Biochemist: The target is a DUF2795 domain-containing protein from Marinobacter.

Target sequence: MATSDPEKRVDTQAHDAIAGLEFPASRDELVEQARAHGADPRIIDTLEHIPEGTYFSSEDVLKDLGEG

Starting nanobody: EVQLVESGGGLVEAGGSLRLSCVASGLTDYGKAMAWFRQVPGQEREFVSHINWRGGRTYYADSVKGRFTISRDNAKNAMYLQMNELKPDDTAVYYCAAGRVLFGWRDDPDAYGFWGQGTQVTVSS

The structures and the effects of every swap are inferred from computer predictions, not measured.

How does a candidate with G104N and D108W, both in the nanobody's CDR3, fare?

Structural biologist: It ranks far worse than the start, which remains the template, the design each candidate builds on. The backbone of Gly104 hydrogen-bonds to target Arg42 and Thr46, while Asp108 has no consistent partner. With both replaced, the nanobody cannot be placed reliably, and neither swap can be blamed alone.

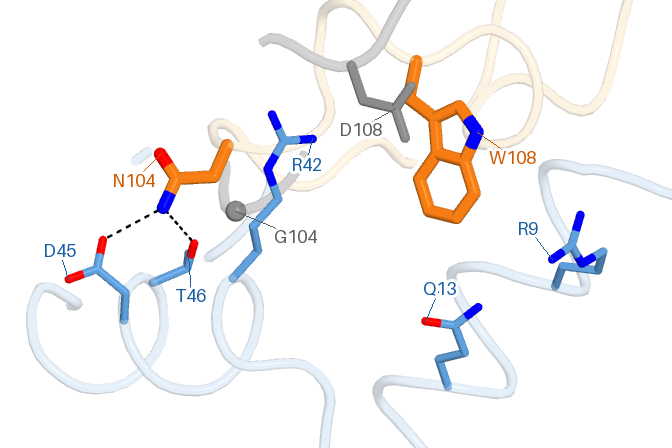
G104N and D108W near target Arg9, Gln13, Arg42 and Thr46, with old side chains gray, new ones orange and target residues blue. Only one of the repeated predictions is pictured each time, with dashes for its possible hydrogen bonds; the text goes by what most predictions agree on, which may be fewer bonds.

Biochemist: What about N52L, in CDR2?

Structural biologist: It is predicted to weaken binding. Asn52 hydrogen-bonds to the backbone of target Glu67, which a leucine side chain cannot do, and Leu52 finds no lasting contact. The nanobody shifts, bringing its Phe103 against target Thr46 and its Trp105 against target Val10, but these gains apparently fail to compensate.

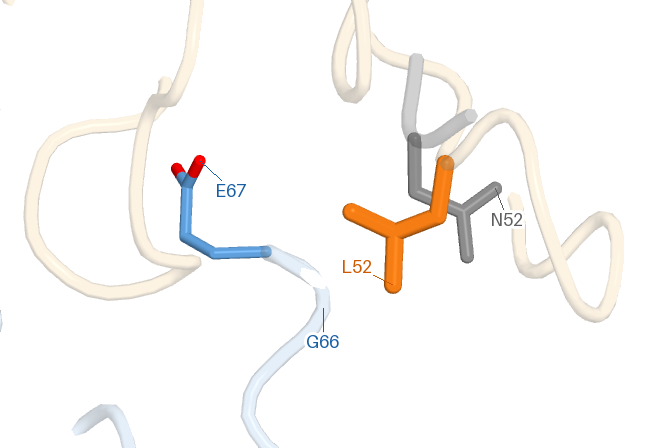
N52L beside target Gly66 and Glu67.

Biochemist: And A111S, in CDR3?

Structural biologist: This candidate scores above the template and replaces it. Ala111 only grazes target Pro6 and Arg9; serine also brushes Gln13, and the nanobody's Arg100 gains packing against target Val10. A small hydroxyl may suit this partly polar edge, though such faint contacts don't fully explain the gain.

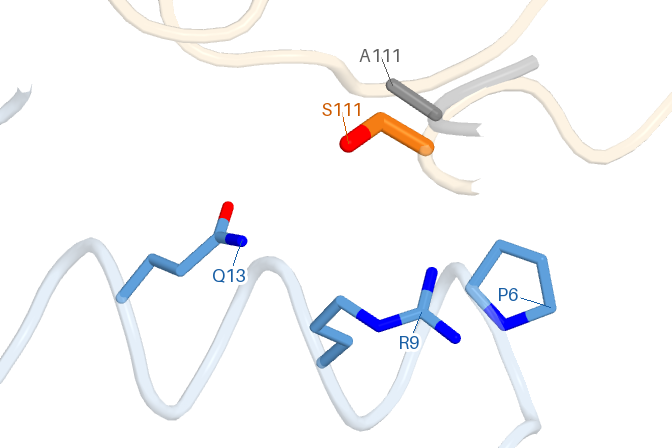
A111S with target Pro6, Arg9 and Gln13.

Biochemist: With Ser111 carried forward, what does G104S do?

Structural biologist: It is predicted to weaken binding greatly. Glycine's backbone bonds to target Arg42 and Thr46 give way to an uncertain placement. Those bonds draw the loop close to a target helix, so there may be no room for even a small side chain.

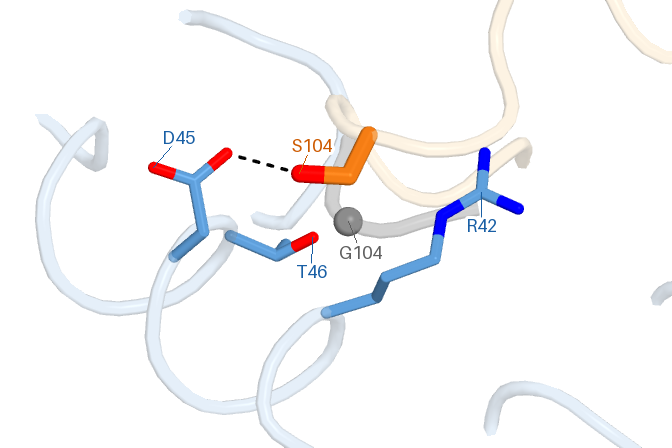
G104S next to target Arg42, Asp45 and Thr46.

Biochemist: How about exchanging aromatics in CDR3, with W105Y?

Structural biologist: That ranks far worse. Trp105 rests against target Gln13, Arg42 and Ile43, whereas tyrosine keeps only Arg42. The broad double ring seems to span these two helical stretches better than a single ring can.

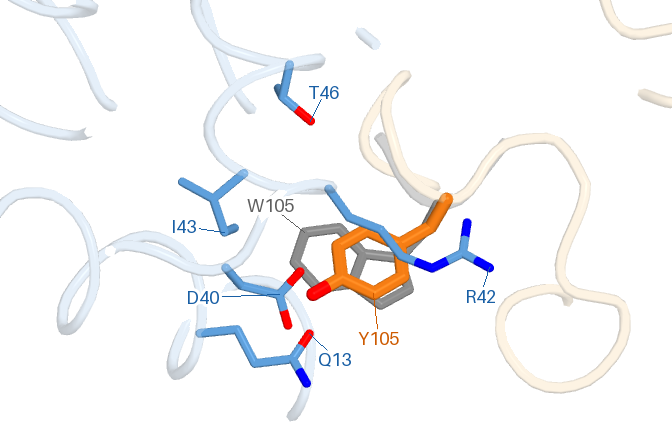
W105Y among target Gln13, Arg42 and Ile43.

Biochemist: What happens with G31F in CDR1, together with G104A?

Structural biologist: The pair scores far below the template. Gly31 lightly touches target Gly66 and Glu67, and Gly104 supplies the backbone bonds to target Arg42 and Thr46. With side chains added at both, no dependable arrangement emerges. Either swap could crowd the interface or restrict a loop; this candidate cannot separate them.

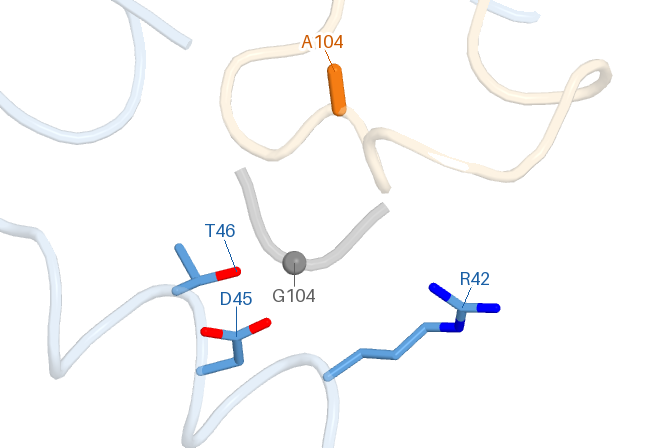
G104A, with the variant laid onto the template's pose, near target Arg42, Asp45 and Thr46.

Biochemist: And the neighboring swaps F103S and G104T?

Structural biologist: They rank far worse, leaving the nanobody's position unresolved. In the template, Phe103 lies against target His49 and Gly68. Serine gives up that aromatic surface, while threonine puts a branched side chain where the loop meets the helix. Both could hurt, but their shares are unknown.

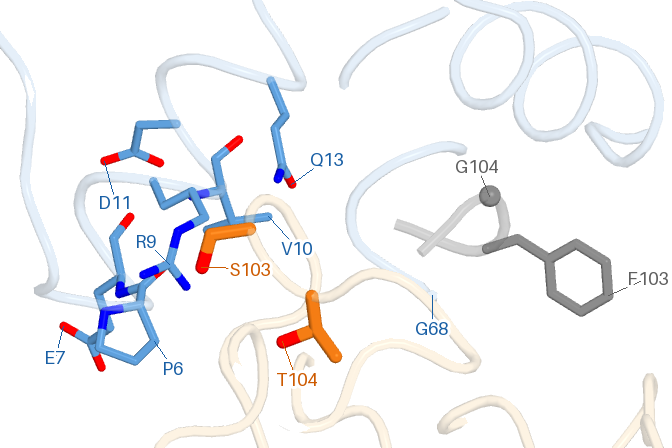
F103S and G104T laid onto the template's pose, with target residues including Val10, Gln13 and Gly68.

Biochemist: What does a charge do, as in G104E?

Structural biologist: Predicted binding weakens sharply, and no trustworthy complex replaces the one with glycine's backbone bonds. Glutamate could in principle pair with target Arg42, but target Asp45 is also close. Since neutral serine fares badly too, lost space or backbone flexibility is a likelier cause than charge.

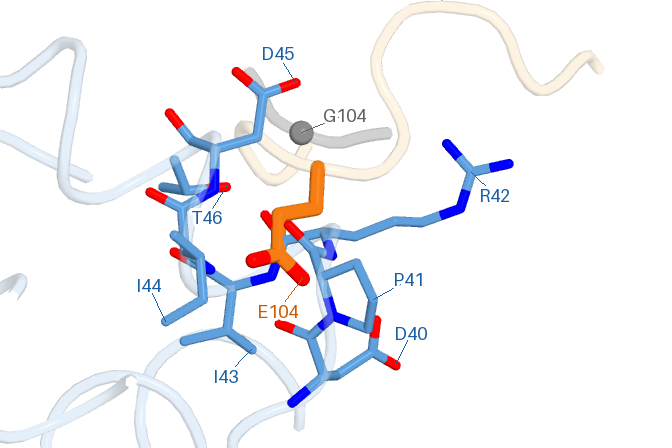
G104E laid onto the template's pose, alongside target Asp40 through Thr46.

Biochemist: What comes of R57L in CDR2 with A113 in place of Gly113 in CDR3, that is, G113A?

Structural biologist: Together they are predicted to strengthen binding, and this candidate becomes the template. Arg57 hydrogen-bonds to the backbone of target His49; leucine instead packs against that residue. Gly113 only skims target Pro6, whereas alanine settles against it, a methyl group being a natural partner for proline's nonpolar ring. Added packing plausibly helps, but neither swap can take the credit alone.

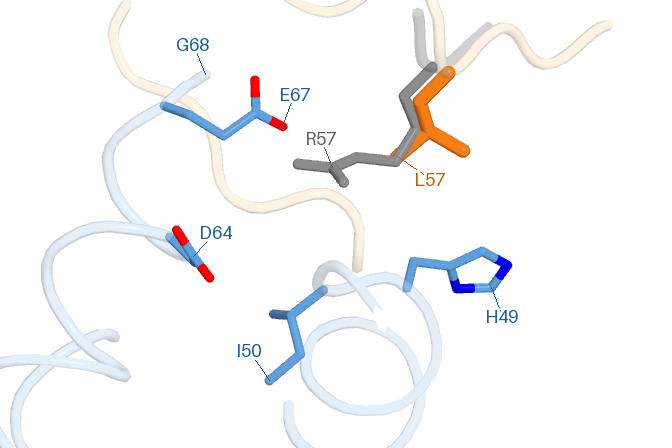
R57L near target His49, Glu67 and Gly68.

Biochemist: The template now holds Leu57, Ser111 and Ala113. How does it respond to W105Y with S111G?

Structural biologist: That candidate ranks far worse. Tyr105 keeps the packing on target Arg42 and Ile43, but meets Gln13 through a hydrogen bond instead. Gly111 loses serine's light touch on target Arg9. Other contacts also go: nanobody Arg100 on target Val10, nanobody Leu102 on target Gln13, and the backbone hydrogen bond from nanobody Asp110 to target Arg9. W105Y is costly alone in the earlier template, so the role of S111G is unclear.

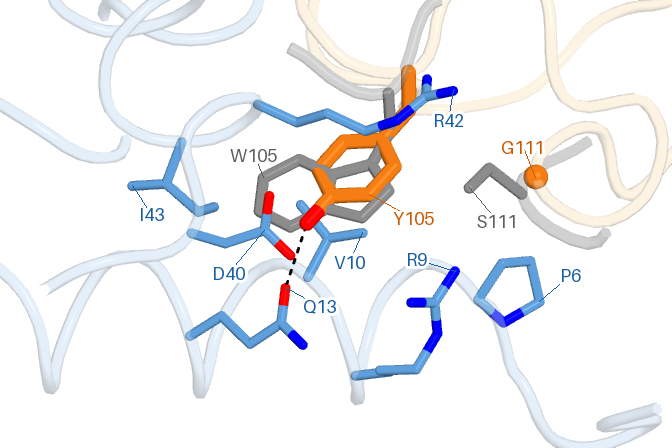
W105Y and S111G with target Pro6, Arg9, Gln13, Arg42 and Ile43.

Biochemist: And a longer side chain in CDR3, with A113M?

Structural biologist: It scores far below the template. Methionine lies against target Glu7 instead of Pro6, and the same contacts of nanobody Arg100, Leu102 and Asp110 disappear. My inference is that alanine fits beside the proline, while a long side chain disturbs the loop's seating along that helix.

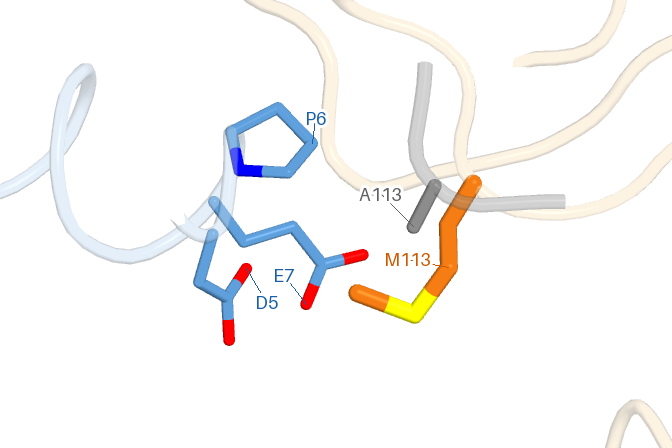
A113M beside target Asp5, Pro6 and Glu7.

Biochemist: What about A33I, in CDR1?

Structural biologist: It is predicted to weaken binding severely. Ala33 has no regular contact with the target, yet isoleucine leaves the complex ill defined. Contacts don't explain this; the extra bulk might disturb the nanobody's own loops.

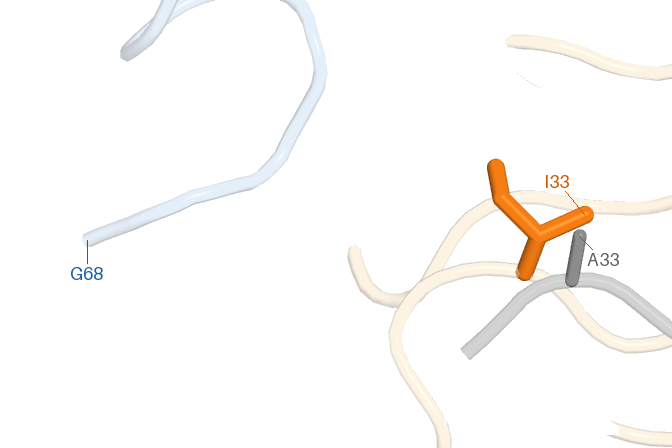
A33I with target Gly68.

Biochemist: How does G104A do on its own?

Structural biologist: It ranks far worse, with no reliable placement. One methyl group at the residue that bonds to target Arg42 and Thr46 is enough, without G31F. That supports a need for glycine itself, whether for the close approach or for backbone angles that other residues adopt poorly.

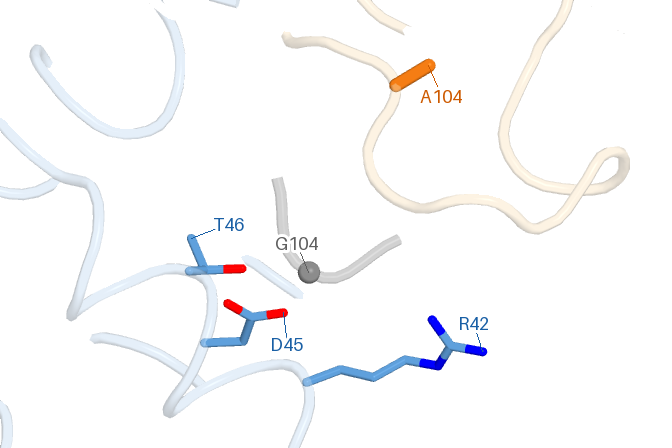
G104A laid onto the template's pose, beside target Arg42, Asp45 and Thr46.

Biochemist: And G104E combined with D107K, also in CDR3?

Structural biologist: The combination scores far below the template, and its docking is uncertain. Asp107 forms a salt bridge with target Arg42, so lysine would set like charges together. But G104E alone already gives this kind of result, so the cost of the charge reversal is unknown.

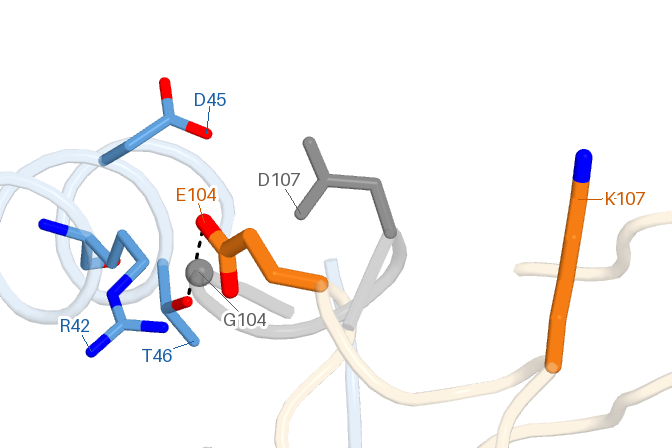
G104E and D107K near target Arg42, Asp45 and Thr46.

Biochemist: Further along CDR3, what does Y112W do?

Structural biologist: Binding is predicted to weaken greatly. Tyr112 just grazes target Pro6; tryptophan holds no consistent contact, and the nanobody moves on the target. Losing so faint a touch seems insufficient as an explanation, so the tyrosine may help shape the loop.

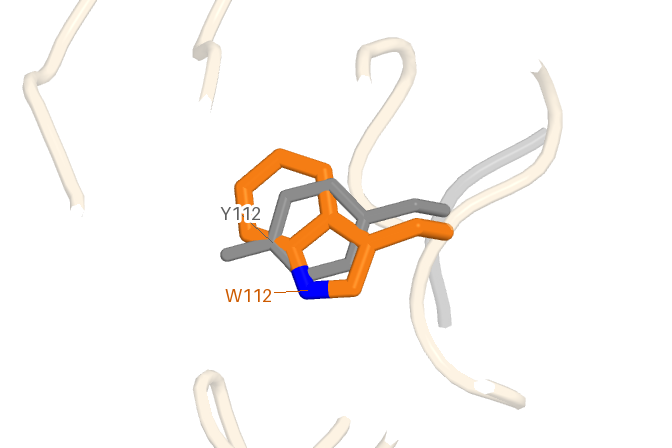
Y112W, with the old nanobody laid onto the new pose and no target residue close enough to draw.

Biochemist: And Y112F, which only removes the hydroxyl?

Structural biologist: This also ranks far worse, now without any well-defined placement. The glancing contact with target Pro6 again explains little. Both replacements lack tyrosine's hydroxyl, which may hold part of the nanobody in position, though that is conjecture.

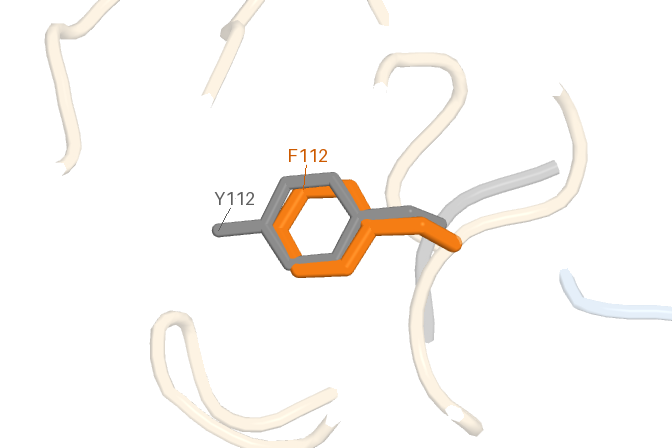
Y112F laid onto the template's pose, with no target residue close enough to draw.

Biochemist: What about R100S, near the start of CDR3?

Structural biologist: It scores far below the template. Arg100 lies along target Glu7 and Val10 and forms a salt bridge with Asp11. Serine has neither the reach nor the charge for this acidic helix face, which probably explains why the prediction settles on no clear complex.

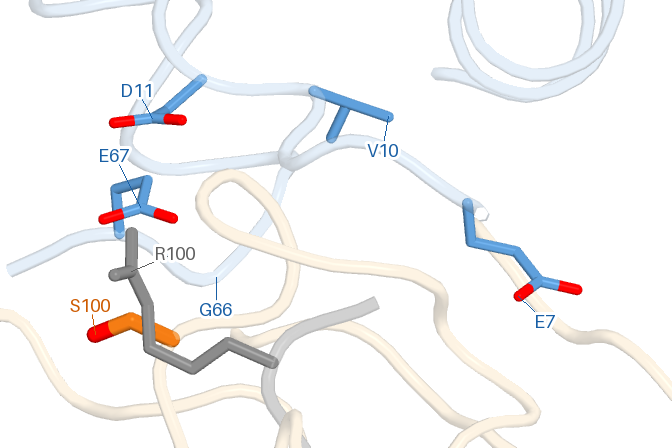
R100S facing target Glu7, Val10 and Asp11.

Biochemist: And a large nonpolar residue there, R100F?

Structural biologist: That ranks far worse too, again with uncertain docking. Phenylalanine offers packing surface but cannot form the salt bridge to target Asp11. Taken with serine, this suggests that bulk alone cannot substitute for arginine's long, positively charged side chain.

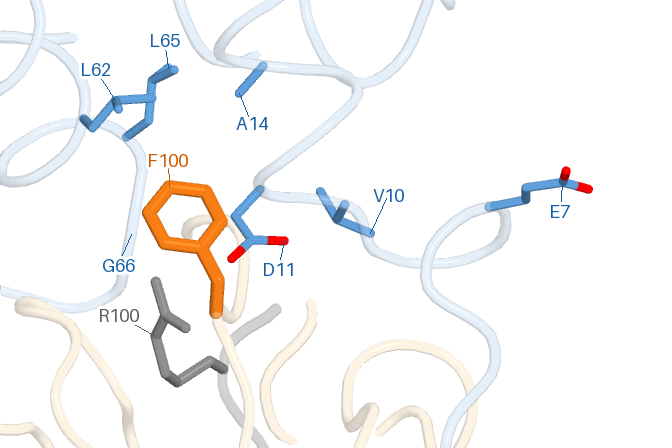
R100F among target Glu7, Val10, Asp11 and Leu65.

Biochemist: How does L102F, in the same loop, fare?

Structural biologist: It is predicted to weaken binding by a wide margin. Leu102 nestles among target Val10, Gln13, Thr46 and Leu65. Phenylalanine loses Gln13, adds Glu7 and Gly66, and the nanobody shifts. Its Arg100 trades target Val10 for Gly66, its Trp105 trades target Gln13 for Val10, and its Asp110 loses the backbone bond to target Arg9. The ring seems too bulky to fit without displacing its neighbors.

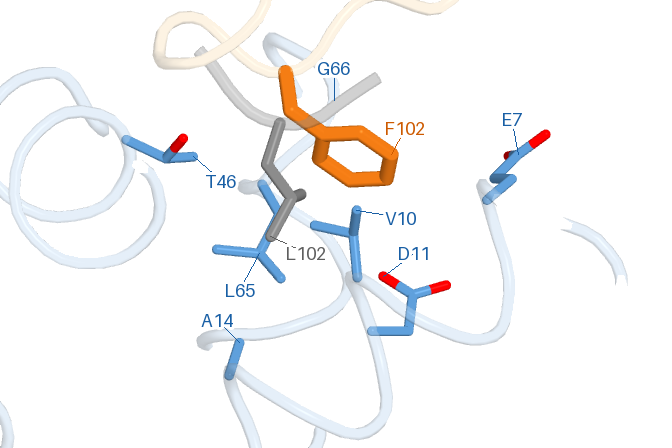
L102F among target Glu7, Val10, Thr46, Leu65 and Gly66.

Biochemist: Which candidate is best overall?

Structural biologist: The one carrying R57L, A111S and G113A. It ranks far better than the start, and its interface is predicted with confidence.

Final sequence: EVQLVESGGGLVEAGGSLRLSCVASGLTDYGKAMAWFRQVPGQEREFVSHINWRGGLTYYADSVKGRFTISRDNAKNAMYLQMNELKPDDTAVYYCAAGRVLFGWRDDPDSYAFWGQGTQVTVSS

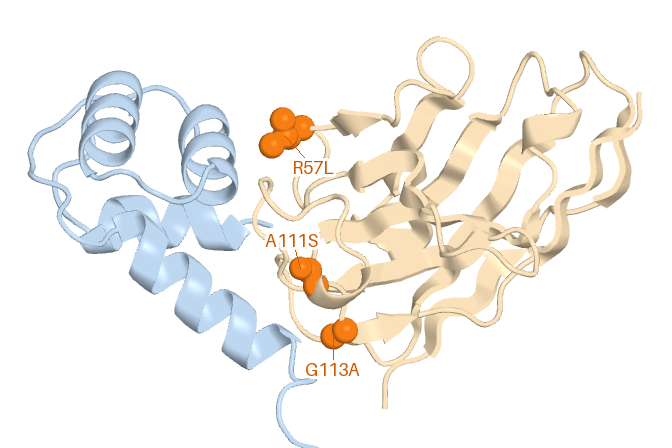
The whole final complex, with the target pale blue, the nanobody pale orange and side chains that differ from the start as orange spheres.

Biochemist: So what does this target want from a binder?

Structural biologist: The predictions favor a CDR3 fitted closely against the target's helices. At its center, Gly104 bonds through its backbone to target Arg42 and Thr46. Around it, medium-sized Leu102 meets target Val10 and Leu65, aromatic Phe103 covers target His49, and broad Trp105 spans target Gln13, Arg42 and Ile43. Complementary charges surround this core: nanobody Arg100, Arg106 and Asp107 pair with target Asp11, Asp45 and Arg42, respectively.

At the edges, the predictions favor polar Asn52 facing target Glu67, serine at 111, and Leu57 and Ala113 together, packing on target His49 and Pro6. They argue against adding a side chain at 104, shrinking Trp105, removing the charge of Arg100, or enlarging Ala33, Leu102 or Ala113. They also favor keeping Tyr112, which, like Ala33, appears to matter despite little direct contact with the target.